# Designing an antibody Fv against SirA

The target is sporulation inhibitor of replication protein SirA from a Mollicutes bacterium: MRVYYVFVVNDFFASFYNSKPSSLYKIFEQIYNLNKNDIVLGYRIFEQIAIPFNKTNVNEYIYNRHCMELSYSRNVNVHTIKNLYFDEISKLTVYNSHIKIKTNINYPTFIDSLRNFEKNIFVCDFINKDYFWLDKIKKETLV

The starting Fv, numbered sequentially along each chain, is: VH: DVQLQESGPSLVKPSQTLSLTCSVTGDSITRGSWSWIRKFPGNRLEYMGYVSERGRANYNPSLKSRISITRDTSKNQYYLDLNSVTTEDTATYYCANSARLYWGQGTLVTVSA VL: DIVLTQSPATLSVTPGNSVSLSCRASQSNIFGAHWYQQKSHESPRLLIKADNVRVSGIPSRFSGSGSGTDFTLSINSVETEDFGMYFCQQFDTVGFTFGGGTKLEIK

The predicted pose of the binder on its target:
């Protein structure tokens, strides 16, 4: 089971880190690992780096891309794909600061769906220490 | 080609507000982030803040109580307002784009009685 | 509240020789270091971003290295056009900070 955290990096910081994603990953990893006493510090760092999601826009974007698929369902900010033919079970939750995708496969359908939503989408798997810019992942890698 | 040009007064009295304009040609200020940076006598640089692609301003905390960065997309301009200036605010003020690839020429602002 | 200390304050070099400019952060920071050049009568320009990534159009004689608290800008075979001020910069949790600069001058 993998958990992906999806962020939109503002154009300012993206211009500094676009060709060195490892440095950007370490910044997000620091925020992820902050203890509860440092929550205000975490928000201050995050606000400098990332753009918060408009939950209405993101939820509608995902819905419109998947609403005709039998494997798809939605509950407010939570989107689910349960595709028994391809053995995919994925849950996408929209937060203000990030999108969280929990999945049983390495590259879930929802990751591909987000490809054209925004520029500078950065994806982190903090458990496996994996990260990438979404627009730099090849289609063949996704399948 | 993208060009940035600072404009505003060269002399400001203490306690007044320093107001500068950056005029941008060759690109839209709705694309990318747009910054203000100043250089003090003695060659020390200070990053003041920026206005983001979505119009949100972000400030250096040392200036947060006194600084405002705004924009007018119809004029393709963005602005610096620095309140309650002192002689320590005497500096050359630069506007620059998000990647720092395009800088204005800088404008010297002297704060003096 | 990161302080960036650049050394030396002034570096005299004969064109054709190589130099290294040092930047030390007062505490470890994962944002990395960025390097700016300001020649006489010119606006500053970004040379190196994210420790070691050269900005497009910057000559290959410029390179960056380092991590943690210690960062270096190297210039191989200094040319007469390279003289001027060099600044390191970091983003931090409370804002942005520049080092005090190193003046590169002809020996």
């Amino acid at each position: 089971m993998r958990v992906y955290y999806v962020f939109v990096v503002n154009d300012f910081f993206a211009s500094f880190y676009n060709s060195k994603p490892s440095s950007l990953y370490k910044i997000f990893e620091q925020i992820y690992n902050l203890n509860k006493n440092d929550i205000v510090l975490g928000y201050r760092i995050f606000e400098q780096i990332a753009i918060p999601f408009n939950k209405t826009n993101v939820n509608e974007y995902i819905y419109n891309r998947h609403c005709m698929e039998l494997s798809y369902s939605r509950n407010v900010n939570v989107h689910t794909i349960k595709n028994l033919y391809f053995d995919e079970i994925s849950k996408l939750t929209v937060y203000n600061s990030h999108i969280k995708i929990k999945t049983n496969i390495n590259y879930p359908t929802f990751i591909d769906s987000l490809r054209n939503f925004e520029k500078n989408i950065f994806v982190c798997d903090f458990i496996n220490k994996d990260y990438f810019w979404l627009d730099k992942i090849k289609k063949e890698t996704l399948v | 080609d993208v060009q940035l040009q600072e404009s505003g007064p060269s002399l400001v009295k203490p306690s007044q507000t320093l107001s500068l304009t950056c005029s941008v040609t060759g690109d839209s200020i709705t694309r990318g982030s747009w910054s203000w940076i100043r250089k003090f006598p003695g060659n020390r640089l200070e990053y003041m803040g920026y206005v983001s692609e979505r119009g949100r301003a972000n400030y250096n905390p040392s200036l947060k109580s006194r600084i405002s960065i705004t924009r007018d997309t119809s004029k393709n301009q963005y602005y610096l307002d620095l309140n309650s200036v002192t002689t320590e605010d005497t500096a050359t003020y630069y506007c620059a784009n998000s990647a720092r690839l395009y800088w204005g020429q800088g404008t010297l602002v002297t704060v003096s009685a | 509240d990161i302080v960036l200390t650049q050394s030396p304050a002034t570096l005299s070099v004969t064109p054709g020789n190589s130099v290294s400019l040092s930047c030390r952060a007062s505490q470890s920071n994962i944002f990395g270091a960025h390097w700016y050049q300001q020649k006489s009568h010119e606006s500053p320009r970004l040379l190196i971003k994210a420790d070691n990534v050269r900005v497009s159009g910057i000559p290959s004689r410029f390179s960056g290295s380092g991590s943690g608290t210690d960062f270096t800008l190297s210039i191989n075979s200094v040319e007469t056009e390279d003289f001027g001020m060099y600044f390191c910069q970091q983003f931090d949790t409370v804002g942005f900070t520049f080092g005090g600069g190193t003046k590169l001058e002809i020996k």

All structures and changes in binding described here are computed predictions, and none is a measurement.

## The loops facing target D11, F12 and Y17

Would G to N at heavy position 32 change predicted binding from that of the reference, the best design so far?

Yes, it weakens it. This CDR-H1 glycine only grazes target D11, and the candidate has no reliable modelled pose. The loop may need glycine's small size or backbone freedom.

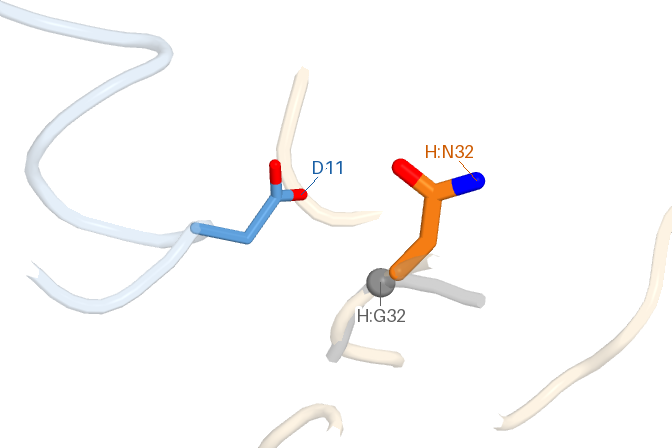
G to N at heavy position 32 beside target D11, with the old side chain gray, the new one orange and target residues blue. Dashes in these pictures mark polar contacts in a single prediction; the discussion ignores those that don't recur across predictions.

Up, down or flat: how do S to R at heavy position 98 and D to Q at light position 51 affect predicted binding?

Down. Heavy S98 in CDR-H3 lies against target F12, and light D51 in CDR-L2 forms a salt bridge with target K20. The candidate's placement is uncertain. Arginine may crowd the ring and glutamine gives up the charge, so either could be responsible.

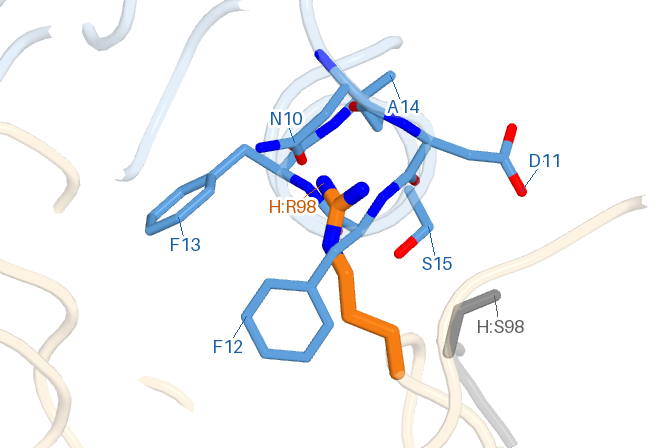
S to R at heavy position 98, laid onto the reference pose near target D11, F12 and S15.

How does a candidate with F to L at light position 31 and G to L at light position 32 compare in predicted affinity?

It falls short of the reference. In CDR-L1, light F31 nestles against target F13, I27 and I49, and its backbone hydrogen-bonds to target Y17, which light G32 just brushes. No dependable pose emerges. Leucine may fill the ring's place poorly, or be too bulky at position 32.

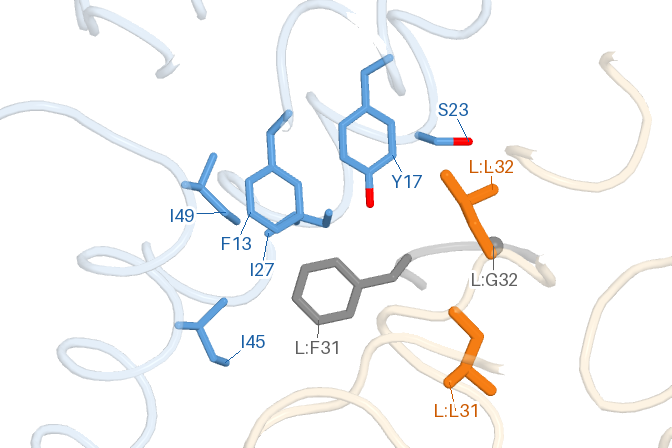
F to L at light position 31 and G to L at light position 32, with target F13, Y17, I27 and I49.

Would E to R at heavy position 53 alter predicted binding?

Yes, it becomes weaker. Heavy E53 in CDR-H2 sits near the like charge of target D11 but forms a salt bridge with target K119. The arginine candidate cannot be placed with confidence. Reversing the charge could relieve one repulsion while creating another, and the bridge may matter more.

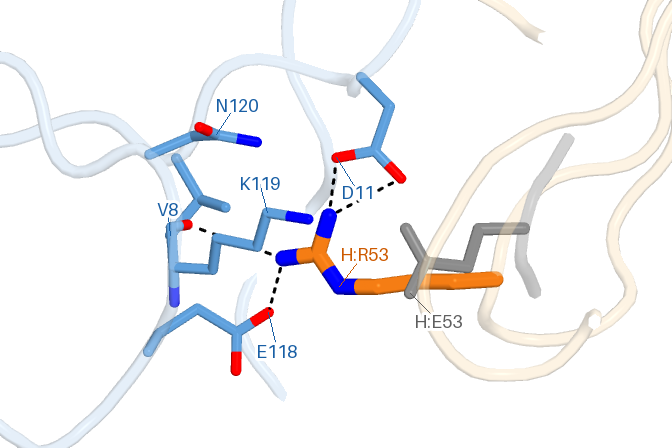
E to R at heavy position 53, near target D11, E118 and K119.

## CDR-L1 and the surrounding loops

Which way does predicted binding move with G to D at heavy position 32 and I to F at light position 30?

Down. Light I30 rests on target I27 and Q30, while heavy G32 is at the edge of target D11. The new contacts are unclear for lack of a trustworthy pose. Aspartate could repel D11, though the decline with asparagine too suggests that losing glycine is itself costly.

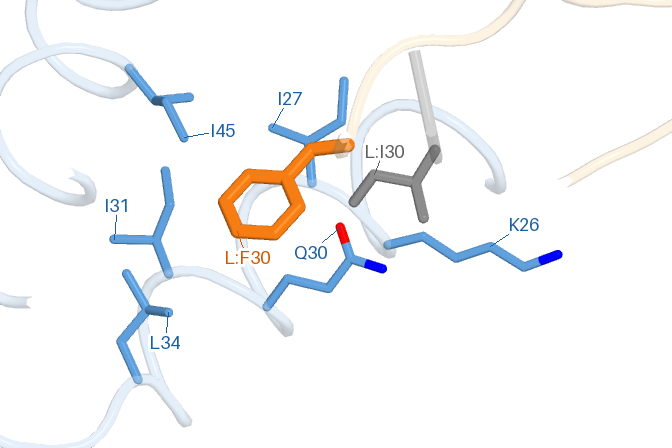
I to F at light position 30, facing target K26, I27, Q30 and I31.

How does the predicted affinity compare after S to E at heavy position 33 and A to S at light position 50?

It is below the reference. Heavy S33 touches target F12. Light A50 lies against target Y17 and K20, with a backbone hydrogen bond to K20. The candidate's pose is unresolved, but both mutations put more polar groups beside aromatic rings, which may be unfavorable.

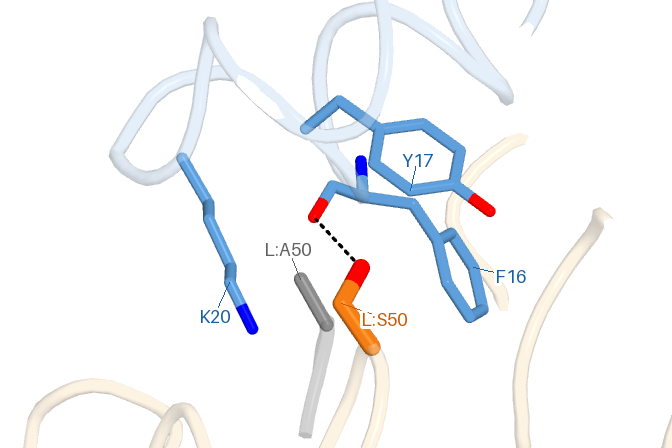
A to S at light position 50, beside target F16, Y17 and K20.

Would A to G at heavy position 99, together with I to F at light position 30, make a predicted difference?

Yes, binding strengthens, and this candidate becomes the reference. Heavy position 99 only skims target S15 before and after. Light F30 keeps the contacts with target I27 and Q30 and reaches K26, while heavy E53 now packs against target D11.

The larger ring plausibly covers more of the target helix, although neither mutation is tested alone. The result also points to heavy D32 as the likelier problem in the earlier pairing with light F30.

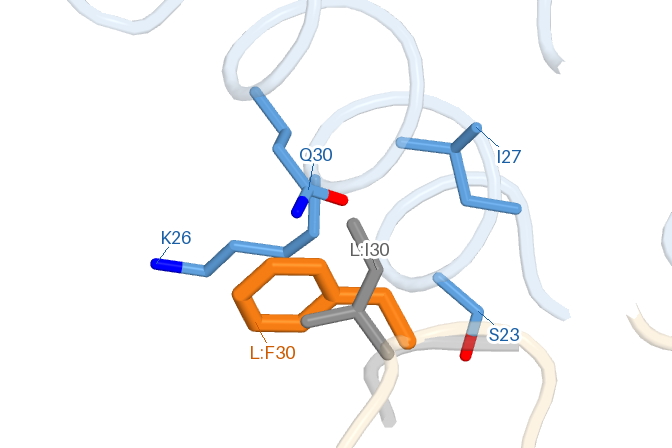
I to F at light position 30, against target K26, I27 and Q30.

## Around target F12 and F16

Does F to P at light position 91 send predicted binding up, down or nowhere?

Sharply down. Light F91 in CDR-L3 sits among target F12, F13 and F16, and the proline candidate has no credible pose. Proline removes the aromatic ring and constrains the backbone, probably disrupting this cluster.

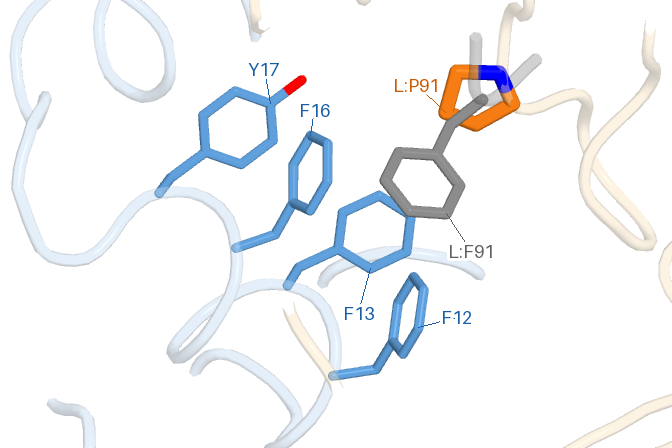
F to P at light position 91, among target F12, F13, F16 and Y17.

How does Y in place of F at light position 91 compare in predicted affinity?

It falls far short of the reference. Tyrosine retains a ring that could meet target F12, F13 and F16, yet its pose is also uncertain. The site seems to want a close, nonpolar fit, with little tolerance for an added hydroxyl.

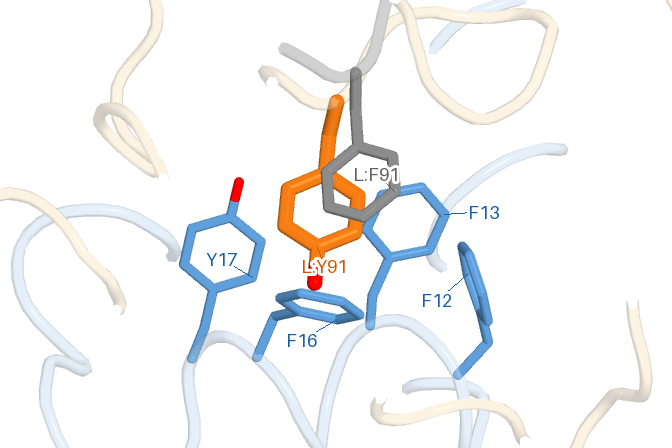
F to Y at light position 91, laid onto the reference pose with target F12, F13, F16 and Y17.

Would S to H at heavy position 33 and Y to Q at heavy position 50 change predicted binding?

Yes, it is much weaker. Both original residues lean on target F12, and the candidate finds no convincing placement. Histidine may be too large, as glutamate may have been at the same position, while glutamine removes an aromatic partner. Their effects cannot be separated.

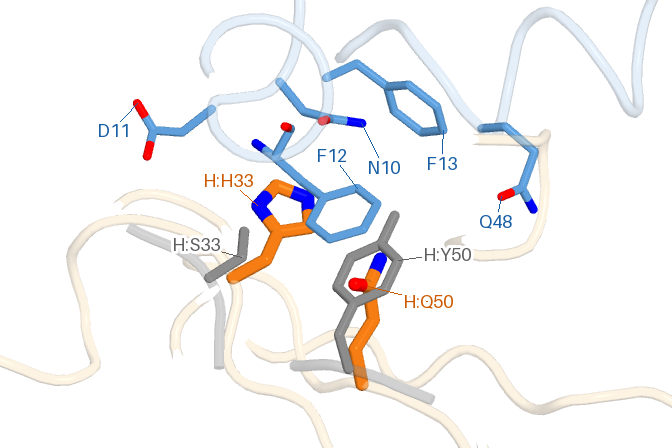
S to H at heavy position 33 and Y to Q at heavy position 50, laid onto the reference pose near target D11 and F12.

Up, down or flat: what is predicted for R to W at heavy position 100?

Up, making this the new reference. The CDR-H3 arginine has no consistent target contact, whereas tryptophan packs against target F12 and F16. Its broad ring system probably helps bury them. Heavy S33 also gains hydrogen bonds to target D11, and heavy S98 to target S15, although heavy Y47 loses touch with target F12.

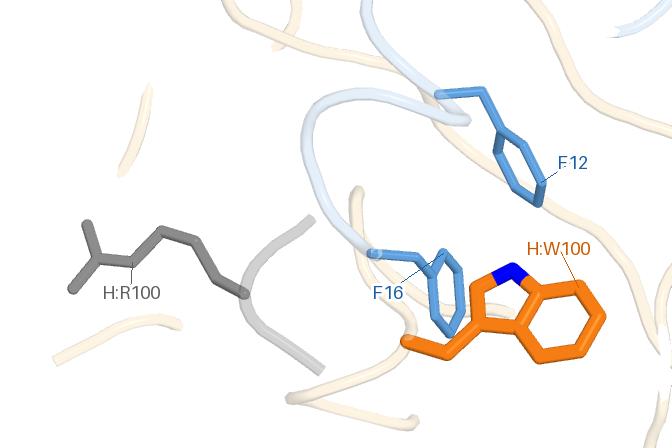
R to W at heavy position 100 beside target F12 and F16, with the old binder laid onto the new pose.

## CDR-H2, CDR-H3 and the light-chain loops

Where does predicted affinity stand with R to Y at heavy position 54 and G to I at heavy position 99?

Far below the reference. Heavy R54 lies along target I51 and forms a salt bridge with target E118, while heavy G99 lightly touches target S15 and F16. The candidate's pose is in doubt. Tyrosine cannot keep the bridge, and isoleucine may crowd the loop beside heavy W100.

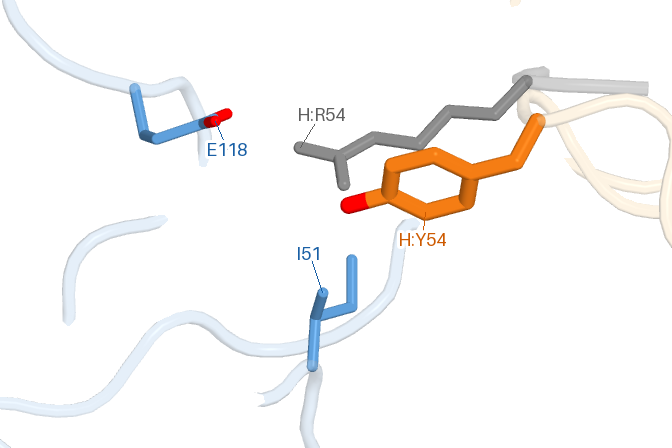
R to Y at heavy position 54, laid onto the reference pose beside target I51 and E118.

With heavy W100 present, would F to P at light position 91 change predicted binding?

Yes, it weakens greatly. Light F91 now contacts target Y17 as well as F12, F13 and F16, and proline again yields no reliable pose. The tryptophan apparently cannot stand in for this ring.

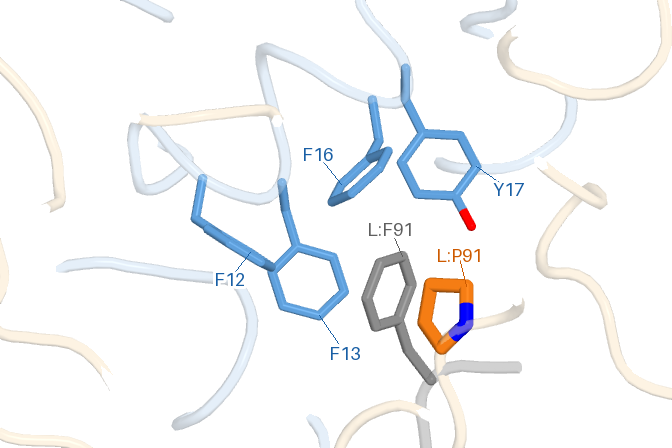
F to P at light position 91, facing target F12, F13, F16 and Y17.

Which way do S to N at heavy position 52 and A to V at light position 33 move predicted binding?

Down. Heavy S52 grazes target D11, but asparagine makes no lasting contact, and neither does light position 33 in either form. Light F30 gains packing with target I45, and light F31 with target Y17. However, heavy S33 loses a hydrogen bond to target D11, and heavy E53 moves away from D11 and loses its bridge to target K119. An indirect shift of the loops may explain the decline.

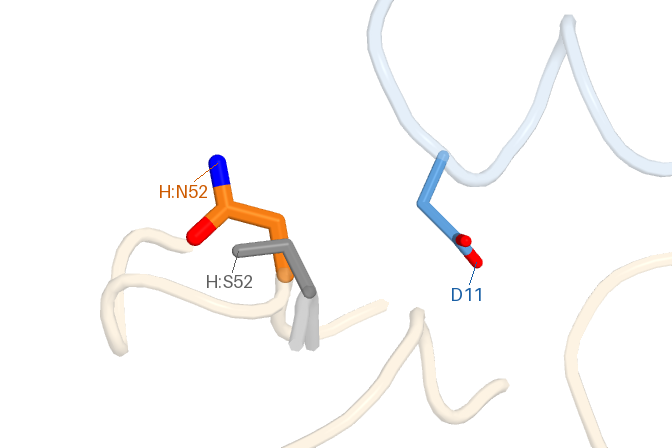
S to N at heavy position 52, near target D11.

How does a candidate with G to D at light position 32 and V to G at light position 94 compare in predicted affinity?

It outperforms the reference and replaces it. Light G32 has no stable contact, while aspartate hydrogen-bonds to target S23. Light position 94 remains at the fringe of target Q48. Light F30 trades target K26 for I31, L34 and I45, while light F31 and H34 lose hydrogen bonds to target Y17. The new bond and more hydrophobic packing may outweigh those losses, but the gain belongs to the pair of mutations.

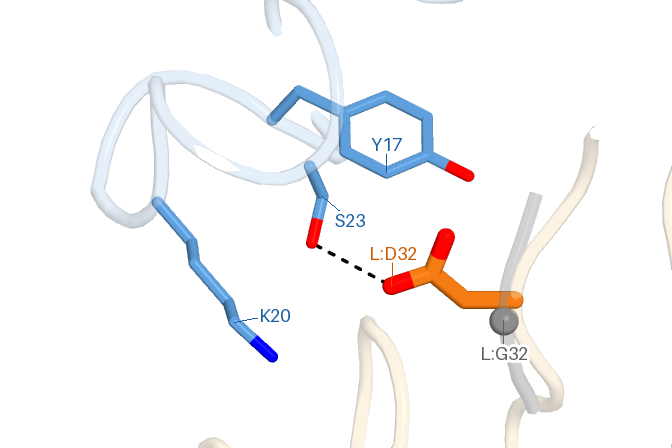
G to D at light position 32, with target Y17, K20 and S23.

On this reference, is predicted binding up, down or flat with F to P at light position 91?

Steeply down. Phenylalanine contacts target F12, F13, F16 and Y17, but proline keeps only F13. Heavy S33 also loses its hydrogen bonds to target D11 and its packing on target F12. A new backbone hydrogen bond from light G95 to target Q48 appears to be little compensation.

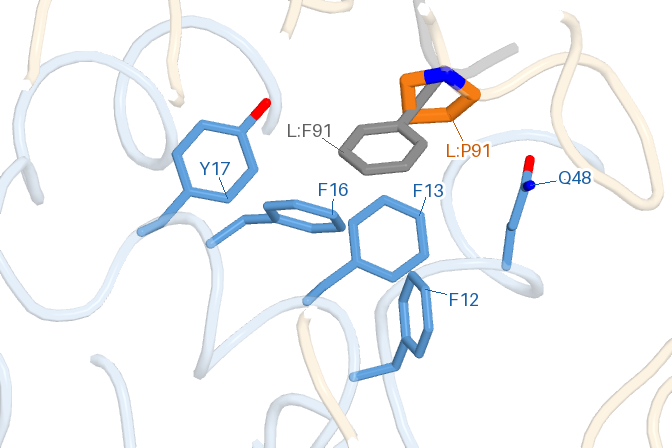
F to P at light position 91, with target F12, F13, F16, Y17 and Q48.

## The interface as a whole

The best design carries heavy G99 and W100 with light F30, D32 and G94: VH: DVQLQESGPSLVKPSQTLSLTCSVTGDSITRGSWSWIRKFPGNRLEYMGYVSERGRANYNPSLKSRISITRDTSKNQYYLDLNSVTTEDTATYYCANSGWLYWGQGTLVTVSA VL: DIVLTQSPATLSVTPGNSVSLSCRASQSNFFDAHWYQQKSHESPRLLIKADNVRVSGIPSRFSGSGSGTDFTLSINSVETEDFGMYFCQQFDTGGFTFGGGTKLEIK

It is predicted to bind far better than the starting design, with moderate confidence in the modelled interface.

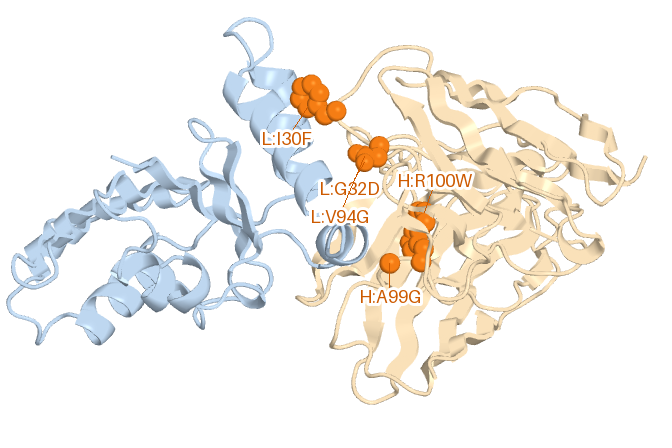
The final complex, with the target pale blue, the binder pale orange and side chains that differ from the start as orange spheres.

What does this target want from a binder?

The predictions favor aromatic packing around target F12, F13, F16 and Y17. The clearest evidence is for phenylalanine at light 91 and tryptophan at heavy 100, supported by heavy Y50 and light F96. Light F30 and F31 extend the nonpolar surface across target I27, I31, L34, I45 and I49.

Around this core, the predictions favor matched polar partners: heavy E53 for target K119, heavy R54 for target E118, light D32 for target S23, and serines at heavy 33 and 98 for target D11 and S15. Apart from heavy 53, these positions are only tested in paired mutations, so their individual roles are less certain.

The predictions argue against proline or tyrosine at light 91, arginine at heavy 53 and asparagine at heavy 32. More tentatively, they favor keeping heavy 33, 52, 98 and 99 small.